Q: The target is an exonuclease domain-containing protein from the Bacillus cereus group.

Target sequence: MNLLKDTKLKIKTSINKMFIARNQFVILDTETTGLTLRDQIIEISVIDLTGKILLNSLVKPTINIPAEAASIHGITNEMVHYAPSWKAIYKELREVTAGKILLIYNAEFDIGMIENTCIASKIEFKKSKSKCIMKMYADYVDSKRWISLSDATELTIEHRAVADCFAVLELLQQLKNNQID

Starting binder: SFEEEVEKAILILGLFSRKDSIKESIEFLKNLGLSREVLEEMLRVVKNSDYPGKEMMAFIIEEVLRQMQ

In silico complex, binder last:
């Protein structure tokens, strides 16, 4: 009996159940000013498992976007100058994610950034249920090291939230359809 | 300053490597043209941090340092 084969079968079964109960799940991704507790979300996207975009918005931060961050995701201070506040976006986020489990590639990062951005905006953070797709994929391939979204999907990552949400959906579809050797 | 150069390099690496492949991240870091001294300080800071993905960042920095011999 191959323990890795059993693990892959359990994960594939779990993914199939997600697609059967698709109305209970959404995929979320963010872009941020940086990596730390003092950083904030500047773009957020949510899609469902059919690929419908439920939320896709820039967010006006209360801090400057460093030029170095903009060099990675292409989101500049000019682009967010007239973007909605986090207060407005968080209300919409709560509505589109109500009663659903968030599927996130590296959930600890994005959930932490939602909390950080709530703190910066003086808004009560209410944590949703989530599943970390990065951890799930690492288990699927028996990796002790976390695997980037680009490596997991073999896609060029655009560093924009909606495109990266679709990359996660593609990964789930690939694992759902994958042959277990 | 040295400290600013190190902080900016960590930010760029962290955002890039969060989603991009290991191979692309190694090449990206090499192409920033950072000195060995900056790379070594980046490694020290990252290893002593709570940054998300710190182990991946450390691996990338170590590989670039290895290639600079």
């Amino acid at each position: 009996m191959n323990l890795l084969k059993d693990t892959k079968l359990k994960i594939k079964t779990s993914i199939n159940k997600m697609f059967i109960a698709r109305n209970q799940f959404v995929i979320l991704d963010t872009e941020t000013t940086g990596l730390t507790l003092r950083d904030q979300i500047i773009e957020i996207s949510v899609i469902d498992l059919t690929g419908k975009i439920l939320l896709n918005s820039l967010v006006k931060p209360t801090i400057n976007i460093p030029a170095e961050a903009a060099s990675i995701h292409g989101i500049t201070n000019e682009m967010v100058h007239y973007a909605p506040s986090w207060k407005a976006i968080y209300k919409e986020l709560r509505e589109v994610t109500a009663g659903k489990i968030l599927l996130i590639y590296n959930a600890e990062f994005d959930i932490g950034m939602i909390e950080n951005t709530c703190i910066a905006s003086k808004i009560e953070f209410k944590k949703s249920k989530s599943k970390c797709i990065m951890k799930m994929y690492a288990d699927y391939v028996d990796s002790k090291r976390w695997i980037s979204l680009s490596d997991a999907t073999e896609l060029t990552i655009e560093h924009r939230a909606v495109a990266d949400c679709f990359a996660v959906l593609e990964l789930l579809q690939q694992l759902k359809n994958n042959q277990i050797d | 300053s040295f400290e600013e150069e190190v902080e900016k390099a960590i930010l760029i690496l962290g955002l890039f490597s969060r989603k991009d492949s290991i191979k692309e991240s190694i090449e990206f870091l090499k192409n920033l043209g950072l000195s060995r001294e900056v790379l070594e300080e980046m490694l020290r800071v990252v290893k002593n941090s709570d940054y998300p993905g710190k182990e991946m960042m450390a691996f990338i920095i170590e590989e670039v340092l290895r290639q600079m011999q």

All structures and outcomes here are computed, so each verdict reflects a predicted interface rather than an experiment.

The first candidate makes L15V and D20N. The binder's Leu15, in helix 1, rests against the target's Gly34, Leu35, Ala69 and Ile72, while its loop residue Asp20 hydrogen-bonds to the target's Ser148 and His159. Does predicted binding go up, go down or stay flat?

A: Down. Asn20 keeps those hydrogen bonds but packs less against His159, and Val15 no longer reaches Gly34 or Leu35. Valine may be too short here. The starting design stays.

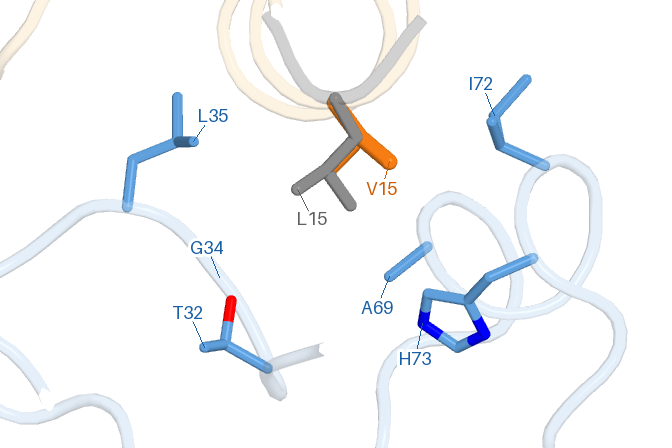
L15V beside target Gly34, Leu35, Ala69 and Ile72, with the old side chain gray, the new orange and the target blue. Throughout, dashed lines are the polar contacts of just the one model drawn; the text counts only contacts that most of the models share.

Q: Binder Lys8, in helix 1, forms a salt bridge with target Glu68, and loop residue Tyr51 grazes target Leu35 and Thr36. Do K8L and Y51N do anything to predicted binding?

A: Yes, they weaken it greatly, and the binder cannot be placed reliably. Leucine cannot form the salt bridge, which may contribute. Both are dropped.

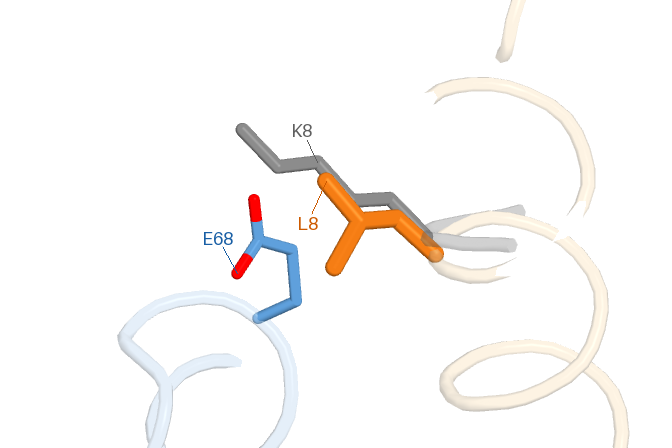
K8L beside target Glu68.

Q: Binder Phe16, in helix 1, touches target Ile72, while Phe59, in helix 4, has no lasting contact. Do F16L and F59E help, hurt or leave the prediction alone?

A: They help, giving the best design so far. Leu16 still touches Ile72, and Glu59 forms a salt bridge with target Arg145. Binder Ile12 and Phe28 lose Ile72, so the new charge pair may compensate, but neither change is tested alone.

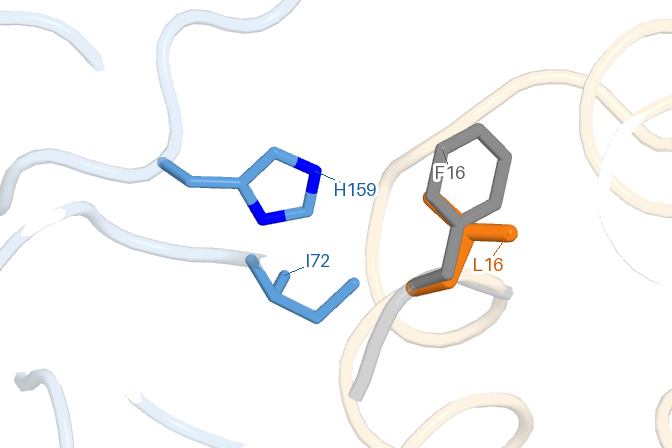
F16L near target Ile72 and His159.

Q: In the binder's helix 1, Leu15 keeps its original contacts and Ser17 brushes target Trp146 and Ser148. True or false: L15Y with S17L weakens predicted binding.

A: True, by a lot, with no trustworthy bound position. Tyrosine may be too bulky for the space leucine fills, though Leu17 could also be responsible. Neither is kept.

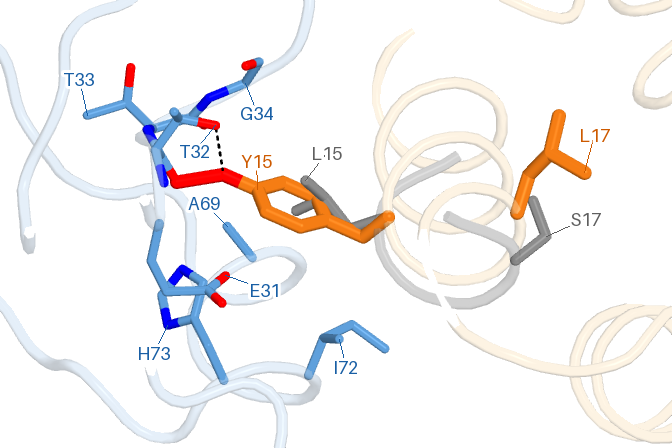
L15Y and S17L near target Gly34, Ala69 and Ile72.

Q: Binder Leu11, in helix 1, lies against target Gly34, Pro66 and Glu68, and Glu24, in helix 2, skims target Ser150. With L11K and E24G, is predicted binding up, down or flat?

A: Down, so both are discarded. Lys11 keeps the same neighbors, but binder Lys8 loses its salt bridge to Glu68, perhaps through competition between the lysines. Gly24 makes no lasting contact and may loosen its helix.

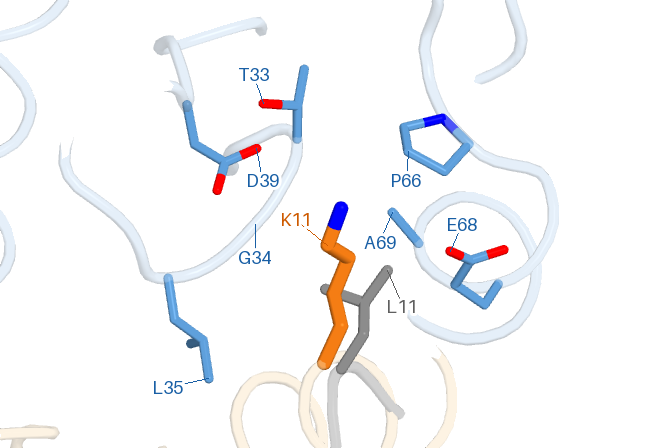
L11K beside target Gly34, Pro66 and Glu68.

Q: Binder Leu11 and Leu15 both touch target Gly34, with Leu15 also reaching Leu35. Do L11M and L15I affect predicted binding at all?

A: Yes, they weaken it and are dropped. Met11 retains only target Pro66, and Ile15 only Ala69 and Ile72. Like valine, isoleucine branches near the backbone and misses Gly34 and Leu35, suggesting that shape matters as well as hydrophobicity.

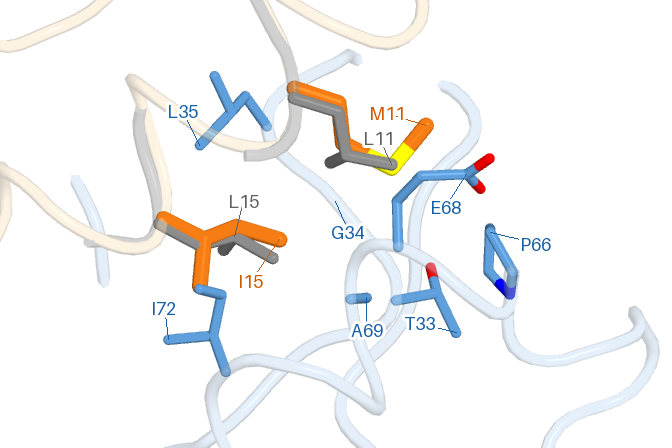
L15I and L11M near target Gly34, Leu35, Pro66 and Ile72.

Q: Binder Leu16 touches target Ile72, and Glu59 pairs with target Arg145. Are L16F and E59M predicted to help, hurt or be neutral?

A: They hurt, so Leu16 and Glu59 stay. Phe16 touches Ile72, as binder Ile12 and Phe28 now do again, but Met59 only grazes Arg145. The regained packing apparently fails to offset the weakened arginine contact.

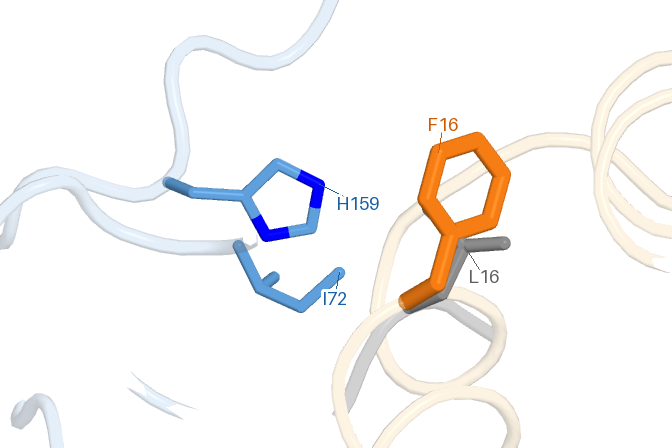
L16F near target Ile72 and His159.

Q: Binder Lys8 pairs with target Glu68, and Arg18, also in helix 1, pairs with target Asp110 and leans on Phe109. True or false: K8L with R18E lowers predicted affinity.

A: True, sharply, and no reliable complex emerges. The changes remove positive partners for acidic residues, and Glu18 would probably be repelled by Asp110. Both are rejected.

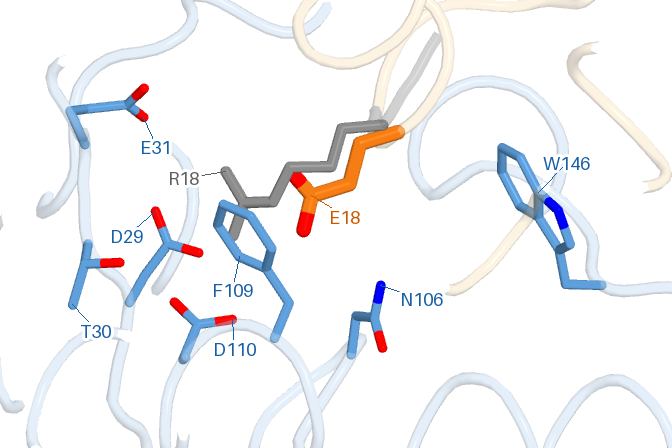
R18E near target Asp29, Glu31, Phe109 and Asp110.

Q: Binder Asp20 bonds to target Ser148 and His159, and Ile22, in helix 2, makes a backbone hydrogen bond to target Asp151. Do D20S and I22E send predicted binding up, down or nowhere?

A: Up, and this becomes the best design so far. Ser20 and Glu22 preserve those bonds, and Glu22 adds a salt bridge to target Arg145, a plausible source of the gain.

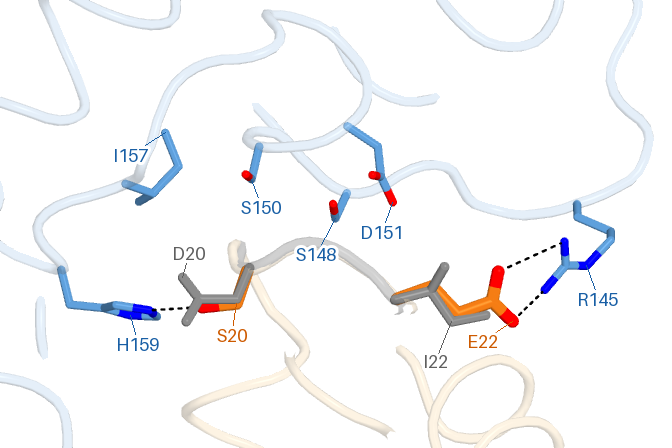
D20S and I22E among target Arg145, Ser148, Asp151 and His159.

Q: Binder Gly14, in helix 1, is just within reach of target Leu35, and Met56, in helix 4, rests on target Trp146. Do G14F and M56E alter predicted binding?

A: Yes, they weaken it and are discarded. Phe14 reaches target Leu35 and Phe109, while Glu56 touches Arg145 and Trp146, bonding to the latter's backbone. But binder Leu15 loses Gly34 and Leu35, so the new ring may displace useful packing.

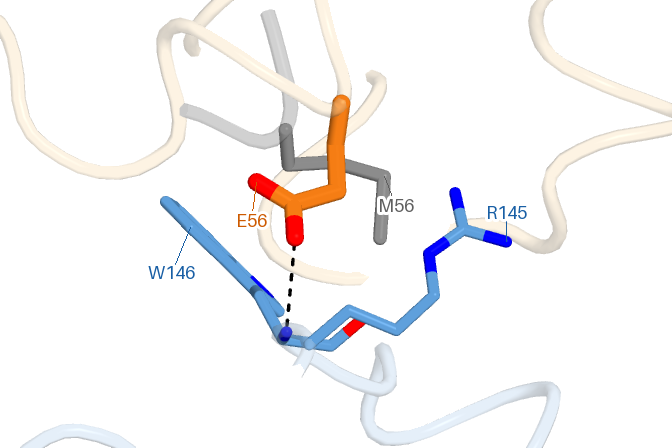
M56E beside target Arg145 and Trp146.

Q: The binder's loop residue Pro52 touches target Glu108 and Phe109, and Met56 touches Trp146. How do P52L and M56Q rate in the prediction: helpful, harmful or neutral?

A: Neutral, so neither is adopted. Leu52 keeps Phe109 and trades Glu108 for a backbone hydrogen bond with target Leu35, while Gln56 still rests on Trp146. These positions seem to have some tolerance.

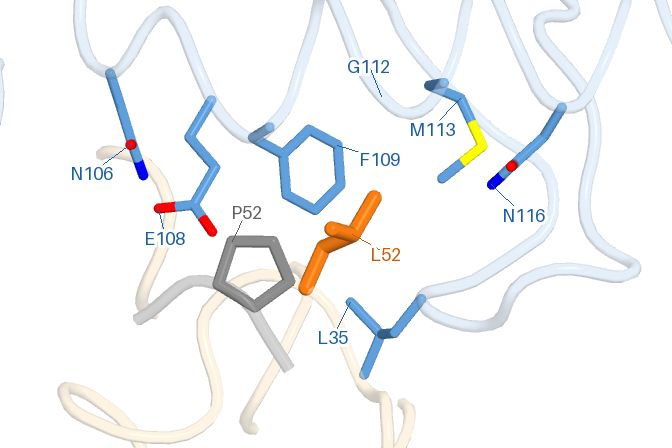
P52L near target Leu35, Glu108 and Phe109.

Q: Binder Leu11 contacts target Gly34, Pro66 and Glu68, and Leu16 contacts Ile72. True or false: L11F with L16V makes a weaker predicted binder.

A: True, much weaker, and both are dropped. Phe11 adds target Ala69, Val16 keeps Ile72, and binder Tyr51 loses a contact it had made with target Leu35. These contacts hardly explain so large a fall.

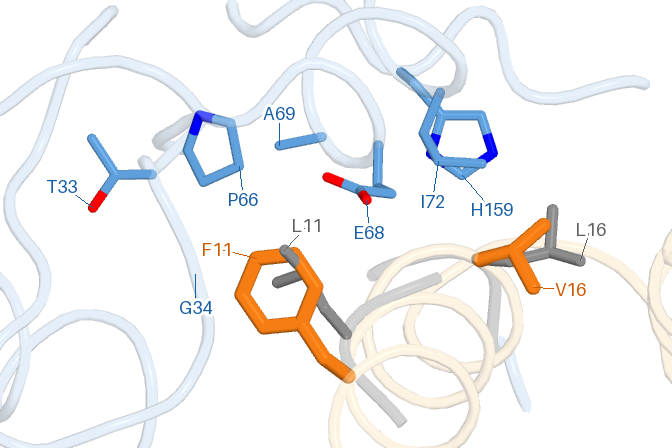
L11F and L16V near target Pro66, Ala69 and Ile72.

Q: Binder Leu16 sits on target Ile72, and loop residue Ser21 lightly touches target Ser148, Ser150 and Asp151. Up, down or flat for predicted binding with L16K and S21M?

A: Down, so neither stays. Lys16 still meets Ile72, and Met21 lies against target Ser150, Asp151 and Glu154. Possible costs are lysine's charge beside a hydrophobic residue and binder Glu22 now sitting close to the like-charged Asp151.

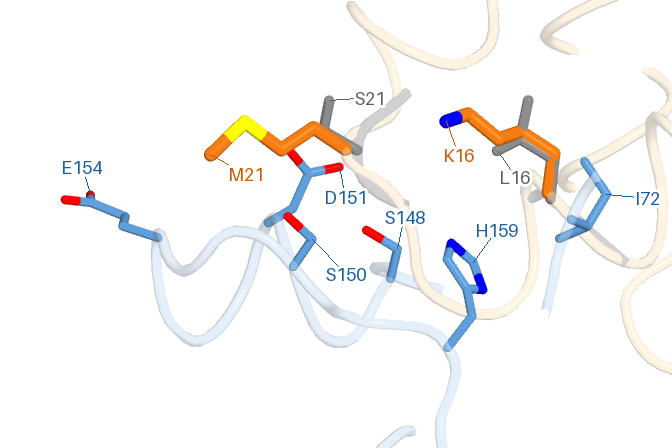
S21M and L16K near target Ile72, Ser150, Asp151 and Glu154.

Q: Binder Lys8 pairs with target Glu68, while Leu11 covers Gly34 and Pro66. Do K8D and L11G make any difference to predicted binding?

A: Yes, they weaken it severely and are rejected. Asp8 puts negative charge beside Glu68, and Gly11 merely brushes target Leu35. Repulsion and lost packing probably outweigh a new salt bridge between binder Arg18 and target Asp29.

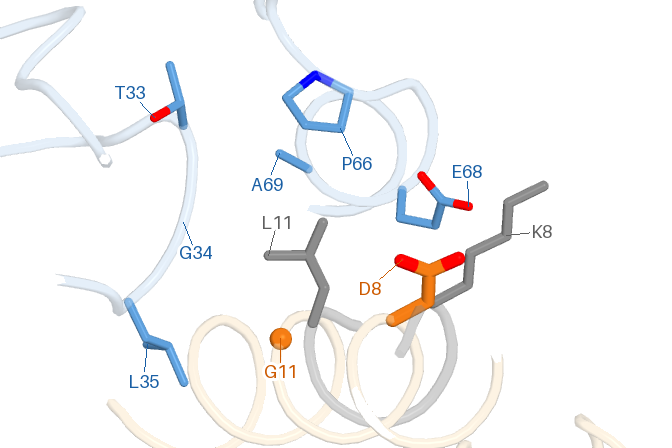
L11G and K8D near target Gly34, Pro66 and Glu68.

Q: Binder Ser20 bonds to target Ser148 and His159, and Glu22 pairs with Arg145. Are S20T and E22D expected to help, hurt or do neither?

A: They hurt and are discarded. Thr20 keeps the hydrogen bonds, but the shorter Asp22 loses Arg145 and lies near target Asp151. Glutamate's extra reach seems to matter.

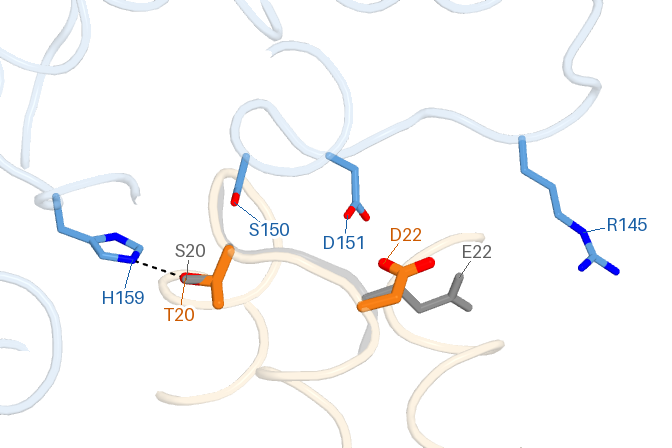
S20T and E22D near target Arg145, Asp151 and His159.

Q: Binder Ser20 still bonds to target Ser148 and His159, and Glu59 pairs with Arg145. True or false: S20D with E59F weakens predicted binding.

A: False; it barely shifts, and the best design so far stands. Asp20 keeps the bonds and packs against His159, while Phe59 lies against Arg145. With Glu22 present, aromatic packing may substitute for Glu59's salt bridge, though Asp20 could be masking a loss.

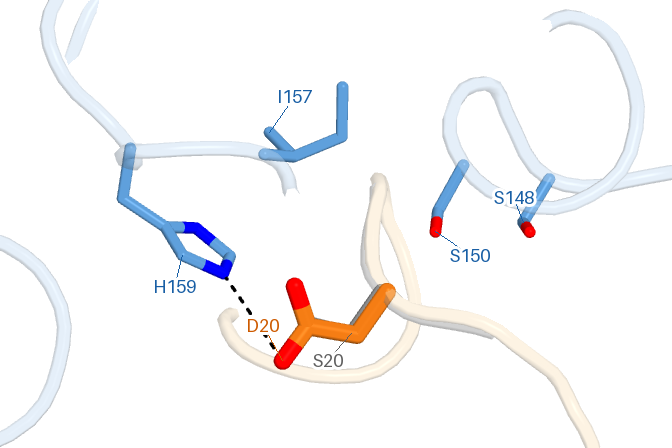
S20D near target Ser148 and His159.

Q: Binder Gly14 is barely in contact with target Leu35, and Glu59 pairs with Arg145. Which way do G14L and E59V move predicted binding, if at all?

A: Far down, so both are dropped. Leu14 meets Leu35, but Val59 loses Arg145. Binder Leu15, Tyr51 and Met56 also lose target Gly34, Leu35 and Trp146, respectively. As with Phe14, added bulk may disturb the neighboring fit.

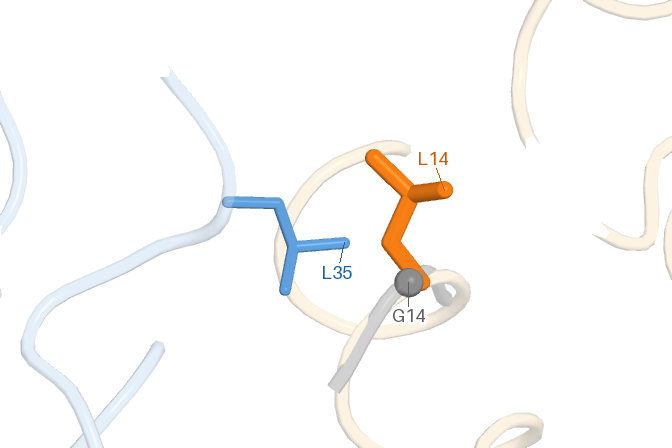
G14L beside target Leu35.

Q: Binder Ile12, in helix 1, touches target Glu68, while Glu55, in helix 4, has no lasting contact. Do I12M and E55D do anything to predicted binding?

A: Yes, they strengthen it, and both are kept. Met12 reaches target Ile72 as well as Glu68, and binder Tyr51 gains target Phe109. Asp55 stays clear of the target, so methionine's longer reach is the likelier explanation, though it is not isolated.

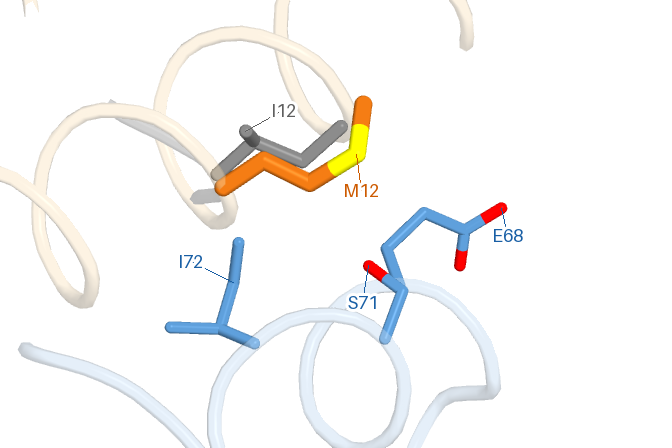
I12M beside target Glu68, Ser71 and Ile72.

Q: Which design is best overall?

A: That one, carrying I12M, F16L, D20S, I22E, E55D and F59E. Its predicted interface is confident and far better than the starting design's.

Final sequence: SFEEEVEKAILMLGLLSRKSSEKESIEFLKNLGLSREVLEEMLRVVKNSDYPGKDMMAEIIEEVLRQMQ

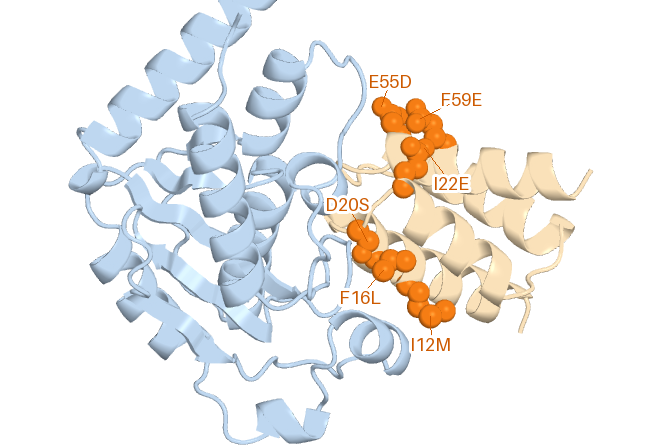
The final complex, with the target pale blue, the binder pale orange and the changed side chains as orange spheres.

Q: What does this target want from a binder?

A: The predictions favor a hydrophobic face on binder helix 1: Leu11, Met12, Leu15 and Leu16 covering target Gly34, Leu35, Pro66, Ala69 and Ile72. They also favor positive side chains facing the target's acids: Lys8 at Glu68, Arg18 at Asp110, and Lys19, never varied, at Asp29, Glu31 and Asp164.

Binder position 20 suits serine or aspartate bonding to target Ser148 and His159. Target Arg145 favors glutamate at binder position 22 and glutamate, or possibly phenylalanine, at 59. Binder Tyr51, Pro52 and Met56 add packing around target Phe109 and Trp146.

Since changes come in pairs, the warnings are inferences: avoid bulk at binder position 14, replacing Leu11 or Leu15, removing the positive charges at 8 and 18, and shortening Glu22.